# Substitutions in a minibinder against janus-A

A histidine sits at the start of a helix in the target, sex-regulated protein janus-A from Ditrysia, with a tyrosine beside it and a lysine nearby.

Target sequence: MLKTILKLTNNNCVVFTNRIKLIHASLNSHQSIKKMSSKALDAVPKVDIDPSGVFKYILIKVHDEEKNNEETSTVIVRGYKRCNYHSDIYDEVQEKLQPLDCEPLGGGRISHEPDNKKIHIYGYSQGYGKADHEVTAKIVKDAYPSYTITVSDEGY

Starting binder, 85 residues: MREFLKKLSDEQIRSVLFQLAELLSGSSDVSEEEKEERKEEYEELAKVANEREGFLYKVRKAMKKAGFPESLLETIREVMRRGDQ

Structure prediction before any mutation:
């Protein structure tokens, strides 16, 4: 194992196959397909989270780059108790929003207490990093204006 | 081993992961034992790489665009799931 990994780290041949070239180009750029017609960002709900309980959430940036030479984007919140993993949430959202391109901005957890009109936003996702929970709180406050919304940079 | 792997740059880890994935996706005369060793290396490096926040999702996305086999993409996804809290 170590010998193979050491050998591969020292490999100066950057072109094994066209596939490796394509990977390197893909890592250096983030682009939507130019011909793809944009879906209206206005139709994408800003918040879609379970009505109660404790569940994982992802903060997601959704891109629409085909408007009058100006890229537009929106930031959305998604969290579902039925999704045991942050990647399940993200993969479901990216599939649903095609052809719009998504970018995860981090994850965490939400505790939704509708009886007390409280939402607590905390934790992180190892795979996607910690979301800026203050951004999430502002978005959630617009959807739940009568709620008390709190954040913590601790927990998981 | 893990201490060495943790010192690698993001670029080095991505490069080694892609080279292992390419070796595993190619048709070759290598023995089943060699394939198993490369698969173990791929999985272990992915686990170490997952300690870098937001890293493996980018790797998986790039591999999908490059047309790598679903089995290799699923290995990355499963490593991400097992590291998830």
């Amino acid at each position: 194992m170590l010998k193979t990994i050491l050998k591969l780290t020292n490999n100066n041949c950057v072109v094994f196959t066209n596939r490796i070239k394509l990977i390197h180009a893909s890592l250096n750029s983030h682009q939507s397909i130019k011909k793809m017609s944009s879906k209206a960002l206005d139709a994408v709900p800003k918040v879609d989270i379970d009505p109660s309980g404790v569940f994982k959430y992802i903060l997601i940036k959704v891109h629409d780059e085909e408007k009058n030479n100006e890229e537009t984007s929106t930031v959305i919140v998604r969290g579902y108790k039925r999704c045991n993993y942050h990647s399940d949430i993200y993969d479901e959202v990216q599939e649903k929003l095609q052809p719009l391109d998504c970018e995860p901005l981090g994850g965490g957890r939400i505790s939704h207490e509708p009886d007390n009109k409280k939402i607590h936003i905390y934790g992180y996702s190892q795979g996607y990093g910690k979301a800026d929970h203050e951004v999430t709180a502002k978005i959630v406050k617009d959807a739940y204006p009568s709620y008390t919304i709190t954040v913590s940079d601790e927990g998981y | 081993m893990r201490e060495f792997l943790k010192k690698l740059s993001d670029e080095q880890i991505r490069s080694v992961l892609f080279q292992l994935a390419e070796l595993l996706s190619g048709s070759s005369d290598v023995s089943e034992e060699e394939k198993e060793e490369r698969k173990e290396e791929y999985e272990e490096l992915a686990k170490v790489a997952n300690e870098r926040e937001g890293f493996l999702y980018k790797v998986r996305k790039a591999m999908k665009k490059a047309g790598f086999p679903e089995s290799l993409l699923e290995t990355i996804r499963e490593v991400m799931r097992r590291g998830d809290q």

The binder's first three helices met the target's N-terminal region, its fourth and fifth reached target Tyr128, and its tail lay against target His86. All structures and outcomes here were computed predictions, not laboratory measurements. Each variant introduced binder substitutions into the baseline, the best design up to that point, and was compared with it.

## Variant 1

Arg38Phe with Asp84Asn gave a much poorer predicted binder. In helix 3, Arg38 had hydrogen-bonded to target Thr4. In the tail, Asp84 had formed a salt bridge with target Lys56 and hydrogen bonds with target His86. Phenylalanine lacks a polar group and asparagine lacks charge, so either could have been responsible.

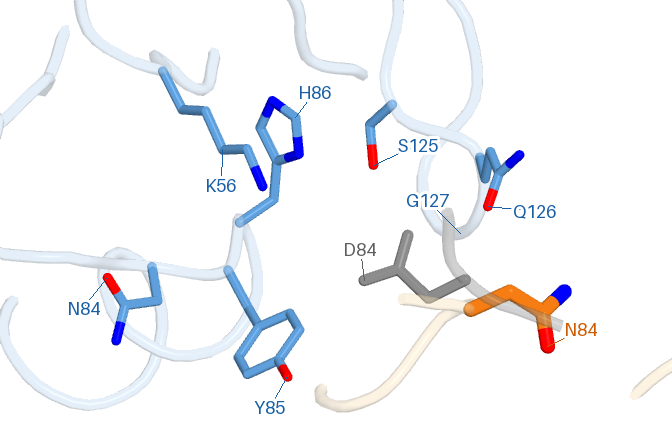
Asp84Asn near target Lys56, Tyr85 and His86, with the old side chain gray, the new one orange and target residues blue. Throughout, dashed lines are the polar contacts of just the one model drawn; the text goes by what most predictions agree on, which may be fewer bonds.

## Variant 2

Glu53Met was predicted to weaken binding. Glu53, in the loop between helices 3 and 4, had rested against target Gly129. The variant could not be placed reliably, leaving the cause unclear.

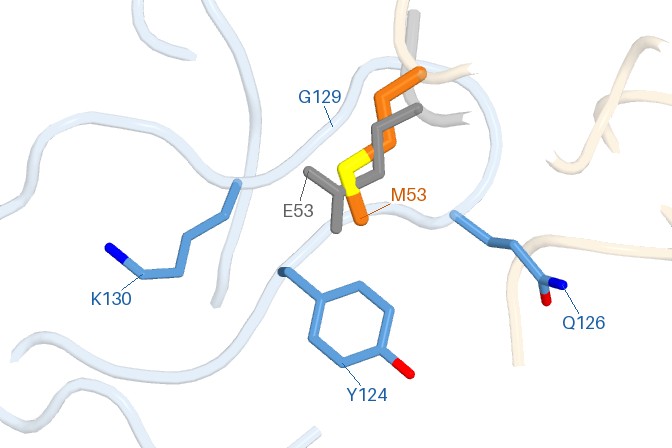
Glu53Met beside target Tyr124, Gln126, Gly129 and Lys130.

## Variant 3

With Arg52His and Asp84Ser, the modelled interaction became far weaker. Loop residue Arg52 had only grazed target Gln126. Serine at position 84 could not preserve the salt bridge to target Lys56, making it the likelier, though unproven, cause.

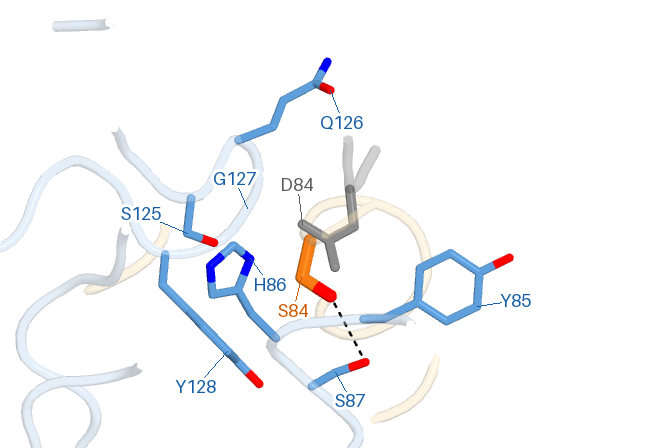
Asp84Ser near target Tyr85, His86 and Ser87.

## Variant 4

Val16Ile with Asn50Ser gave a better predicted binder, which became the baseline. In helix 2, Ile16 kept valine's contacts with target Ile5, Leu8 and Thr9, perhaps filling this largely nonpolar patch more fully. Ser50, in helix 3, retained a backbone hydrogen bond to target Gln126. Nearby, binder Glu53 gained a hydrogen bond to the backbone of target Lys130. Neither substitution was tested alone.

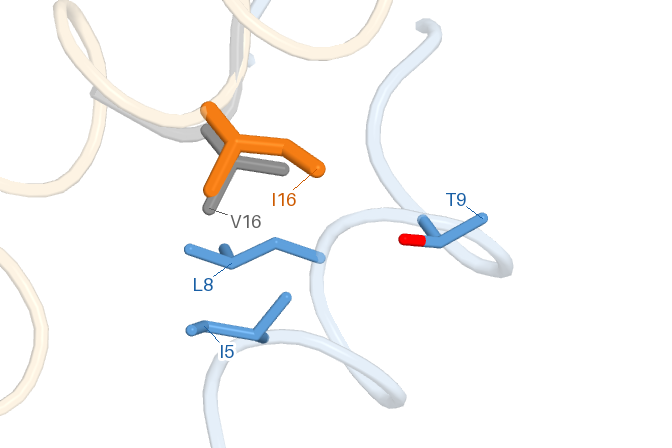
Val16Ile beside target Ile5, Leu8 and Thr9.

## Variant 5

Gln19Glu, Arg38Phe and Glu78Met together were predicted to impair binding. Glu19, in helix 2, added contact with target Phe16 and a salt bridge to target Arg19. However, Phe38 lost the hydrogen bond to target Thr4, and binder Leu20 lost contact with target Leu8, possibly outweighing those gains. Position 78 had no consistent partner in either form.

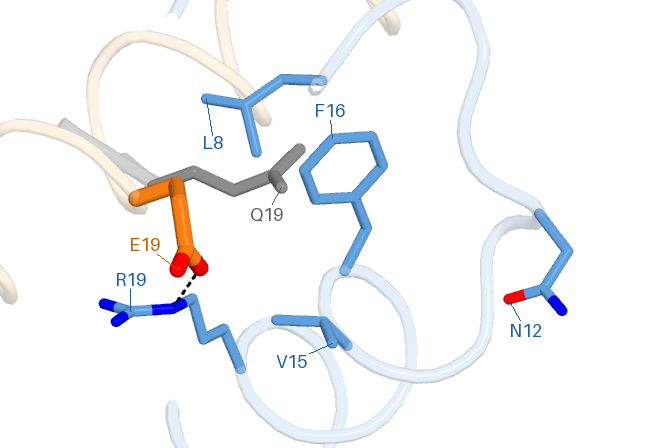
Gln19Glu near target Leu8, Phe16 and Arg19.

## Variant 6

Combining Glu53Met with Lys65Glu made the modelled interaction much weaker. Methionine could not reproduce the glutamate's hydrogen bond to the backbone of target Lys130, while Lys65, in helix 4, had merely brushed target Leu27. Without a dependable structure, the size of the decline remained unexplained.

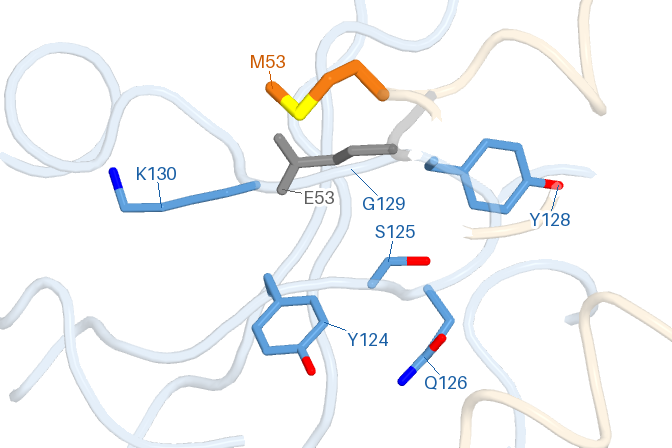
Glu53Met near target Tyr128, Gly129 and Lys130.

## Variant 7

Lys61Leu and Met80Asn were predicted to weaken binding severely. Lys61, in helix 4, had formed a salt bridge with target Asp101 and a hydrogen bond to the backbone of target Cys102. Met80, in helix 5, had lain against target Tyr128. Losing either the charge or the hydrophobic contact could have mattered.

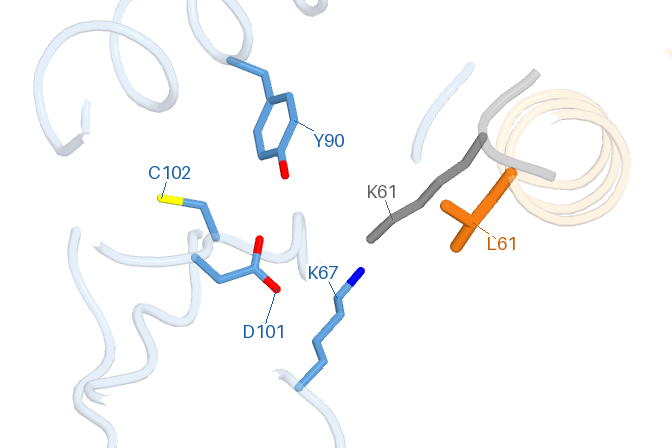
Lys61Leu near target Tyr90, Asp101 and Cys102.

## Variant 8

Ala46Leu, Glu53Met and Lys65Glu were predicted to improve binding, and all were carried forward. Met53 touched target Tyr124 and Gln126 as well as Gly129, while Glu65 only grazed target Leu22.

This design differed from variant 6 only by Ala46Leu, so leucine made the difference in this background. Yet position 46, in helix 3, had no persistent target contact before or after. An indirect effect on the binder's own helix packing was one possible explanation.

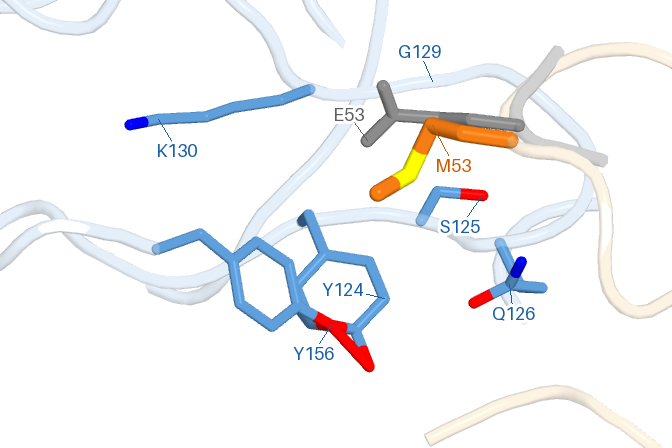
Glu53Met among target Tyr124, Gln126, Gly129 and Tyr156.

## Variant 9

Glu51Gln with Phe55Thr produced a far poorer predicted binder. Glu51, ending helix 3, had bonded to target Gln126 through its backbone, and Phe55, in helix 4, had scarcely reached target Gln126 and Gly127. These contacts explained little, although the side chains may have supported the intervening loop.

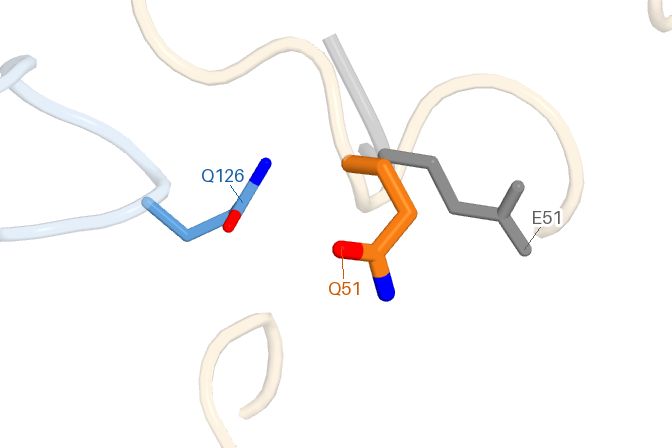
Glu51Gln near target Gln126, with the variant laid onto the earlier design's pose.

## Variant 10

The modelled interaction weakened sharply with Glu41Asp and Tyr57Leu. Glu41, in helix 3, had hydrogen-bonded to the backbone of target Lys3, Thr4 and Ile5. Tyr57, in helix 4, had rested against target Pro104 and Tyr128. Aspartate shortened the reach and leucine removed an aromatic ring, but this variant could not separate their effects.

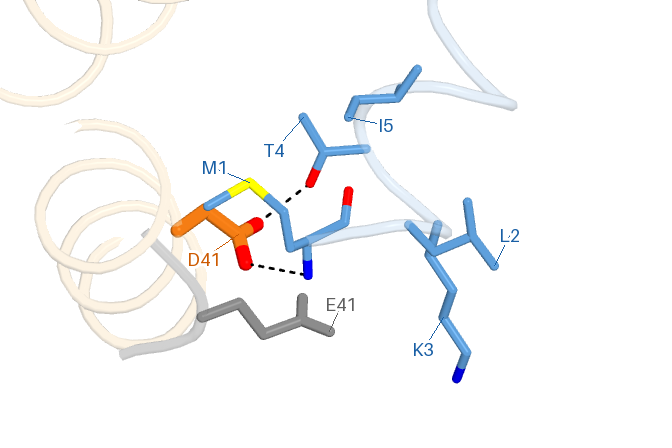
Glu41Asp beside target Met1 through Ile5.

## Variant 11

Arg38Lys alone was predicted to impair binding greatly, and no reliable placement emerged. Arg38 made only glancing contact with target Thr4 in this baseline, so the contacts did not explain the result. Keeping the positive charge was evidently insufficient.

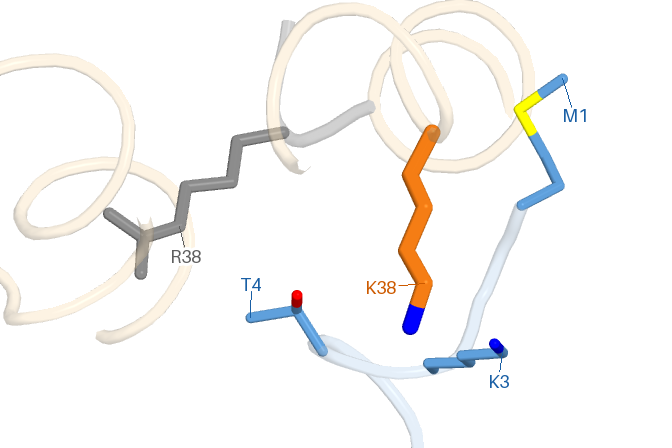
Arg38Lys near target Met1, Lys3 and Thr4, overlaid on the earlier design's pose.

## Variant 12

Ser15Asn with the reversions Ser50Asn and Met53Glu yielded a poorer predicted binder. Asn15, in helix 2, gained contact with target Val15, and Asn50 kept the backbone bond to target Gln126. Glu53 still touched target Gly129 but lost methionine's contacts with target Tyr124 and Gln126, a plausible cost in this background.

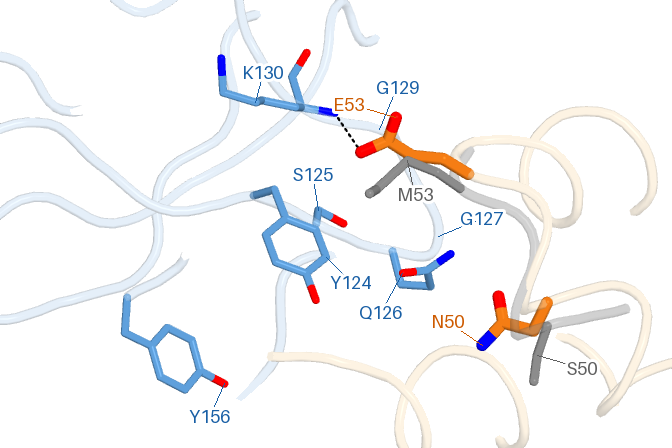
Met53Glu and Ser50Asn near target Tyr124, Gln126 and Gly129.

## Variant 13

Arg60Tyr was predicted to strengthen binding and joined the baseline. At this helix 4 position, neither the preceding baseline's arginine nor the tyrosine held a steady target contact. Binder Arg77 and Arg81 even lost salt bridges to target Asp88, so the contacts did not account for the gain.

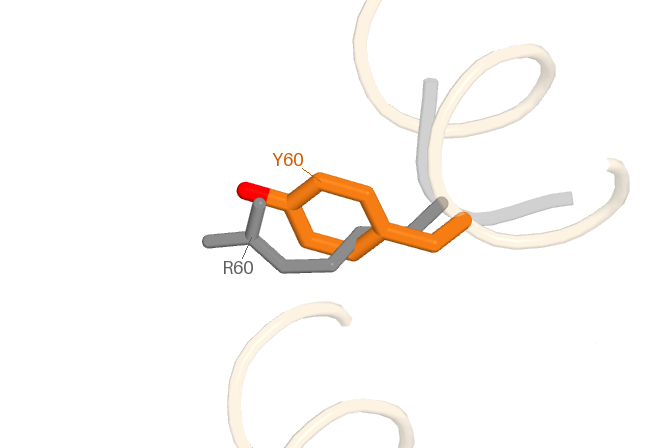
Arg60Tyr, with no target residue close enough to be drawn.

## Variant 14

Glu22Leu with Glu41Asp left predicted binding about the same, and the baseline was retained. Leu22, in helix 2, gave up a salt bridge to target Arg19 but still touched it and also reached target Phe16. Asp41 lost the glutamate's hydrogen bonds, contacting only target Met1. Either those bonds were dispensable or new contacts compensated, which cast suspicion on Tyr57Leu in variant 10.

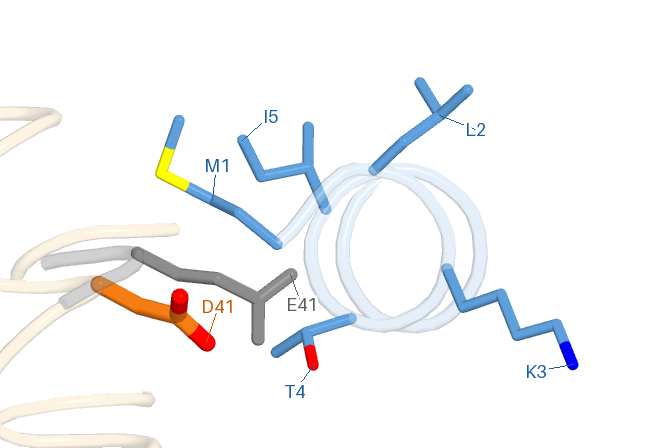
Glu41Asp alongside target Met1 through Ile5.

## Variant 15

Glu3Ser, Ser15Glu and Asp84Asn made a much poorer predicted binder. Positions 3 and 15, in helices 1 and 2, had lacked regular target partners. Removing the negative charge facing target Lys56 was therefore the most direct explanation, though it was not isolated.

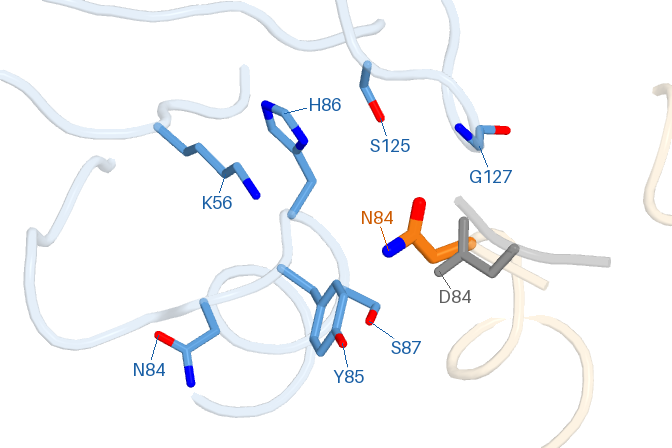
Asp84Asn near target Lys56, Tyr85 and His86.

## Variant 16

With Glu22Thr, Glu65Ile and Asp84His, the modelled interaction grew far weaker. Glu22 had paired with target Arg19, Glu65 had touched target Ile23, and Asp84 had paired with target Lys56. All lost their negative charge, and histidine's ring may also have fitted poorly beside target Tyr85 and His86.

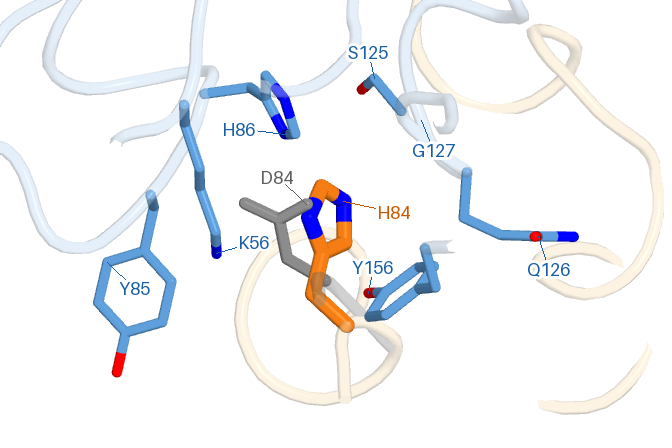
Asp84His near target Lys56, Tyr85, His86 and Tyr156.

## Variant 17

Arg52His, Arg77Met and Asp84Asn were predicted to weaken binding greatly. Arg52 had been peripheral, but Arg77, in helix 5, had formed a salt bridge with target Asp91. Neutralizing it together with Asp84 probably loosened the binder's C-terminal end.

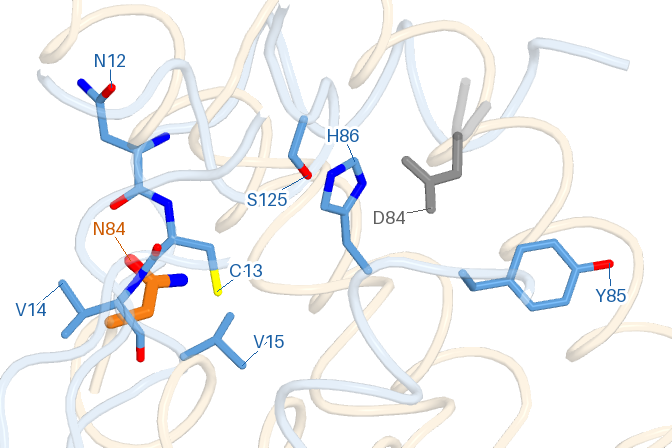
Asp84Asn near target Cys13, Tyr85 and His86, superimposed on the earlier design's pose.

## Variant 18

Leu5Val, Leu8Ile and Glu65Asp resulted in a far poorer predicted binder. In helix 1, Leu5 had contacted target Leu2 and Ile5. Binder Leu8, in the next loop, had skimmed target Thr9, and Glu65 had met target Ile23. Despite the similar chemistry, the binder adopted a different placement, in which none of the replacements consistently touched the target.

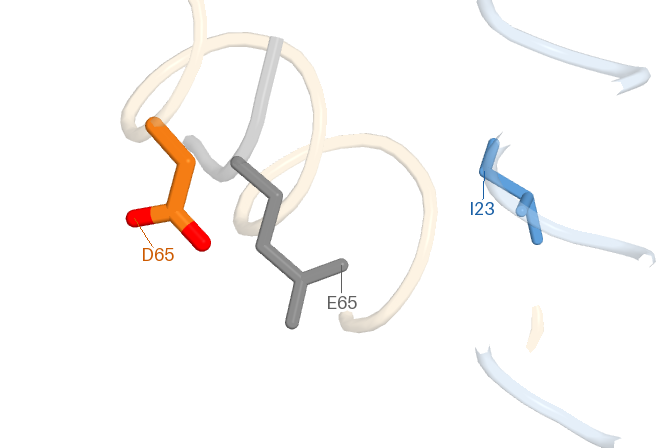
Glu65Asp near target Ile23.

## The final design and the target's preferences

Variant 13 was the best overall and a far better predicted binder than the start, with a confidently modelled interface. It carried Val16Ile, Ala46Leu, Asn50Ser, Glu53Met, Arg60Tyr and Lys65Glu.

Final sequence: MREFLKKLSDEQIRSILFQLAELLSGSSDVSEEEKEERKEEYEELLKVASERMGFLYKVYKAMKEAGFPESLLETIREVMRRGDQ

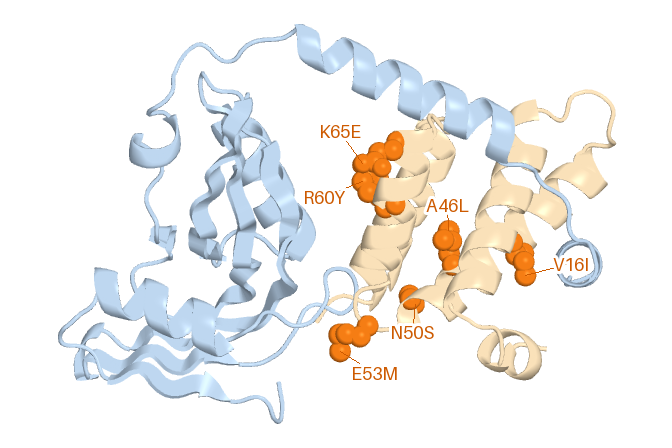
The final complex, with the target pale blue, the binder pale orange and side chains that differ from the start as orange spheres.

The predictions favored hydrophobic binder residues Leu5, Ile16 and Leu20 against the target's N-terminal region. Along target Tyr124 to Gly129, they favored backbone hydrogen bonds supported by aromatic Tyr57 and nonpolar Met53 and Met80, although Met53 featured in improved designs only alongside Leu46. Leu46 and Tyr60 helped without steady target contacts.

At the binder's C-terminal end, the favored design placed basic Arg77 opposite target Asp91 and acidic Asp84 against target Lys56 and His86. Every variant replacing Asp84 fared far worse, though each also carried other substitutions. Glu22 and Glu41 made polar contacts but tolerated joint replacement by leucine and aspartate. The predictions argued against replacing Asp84 or Arg38, changing Lys61 and Met80 together, or assuming that a chemically conservative substitution would be harmless.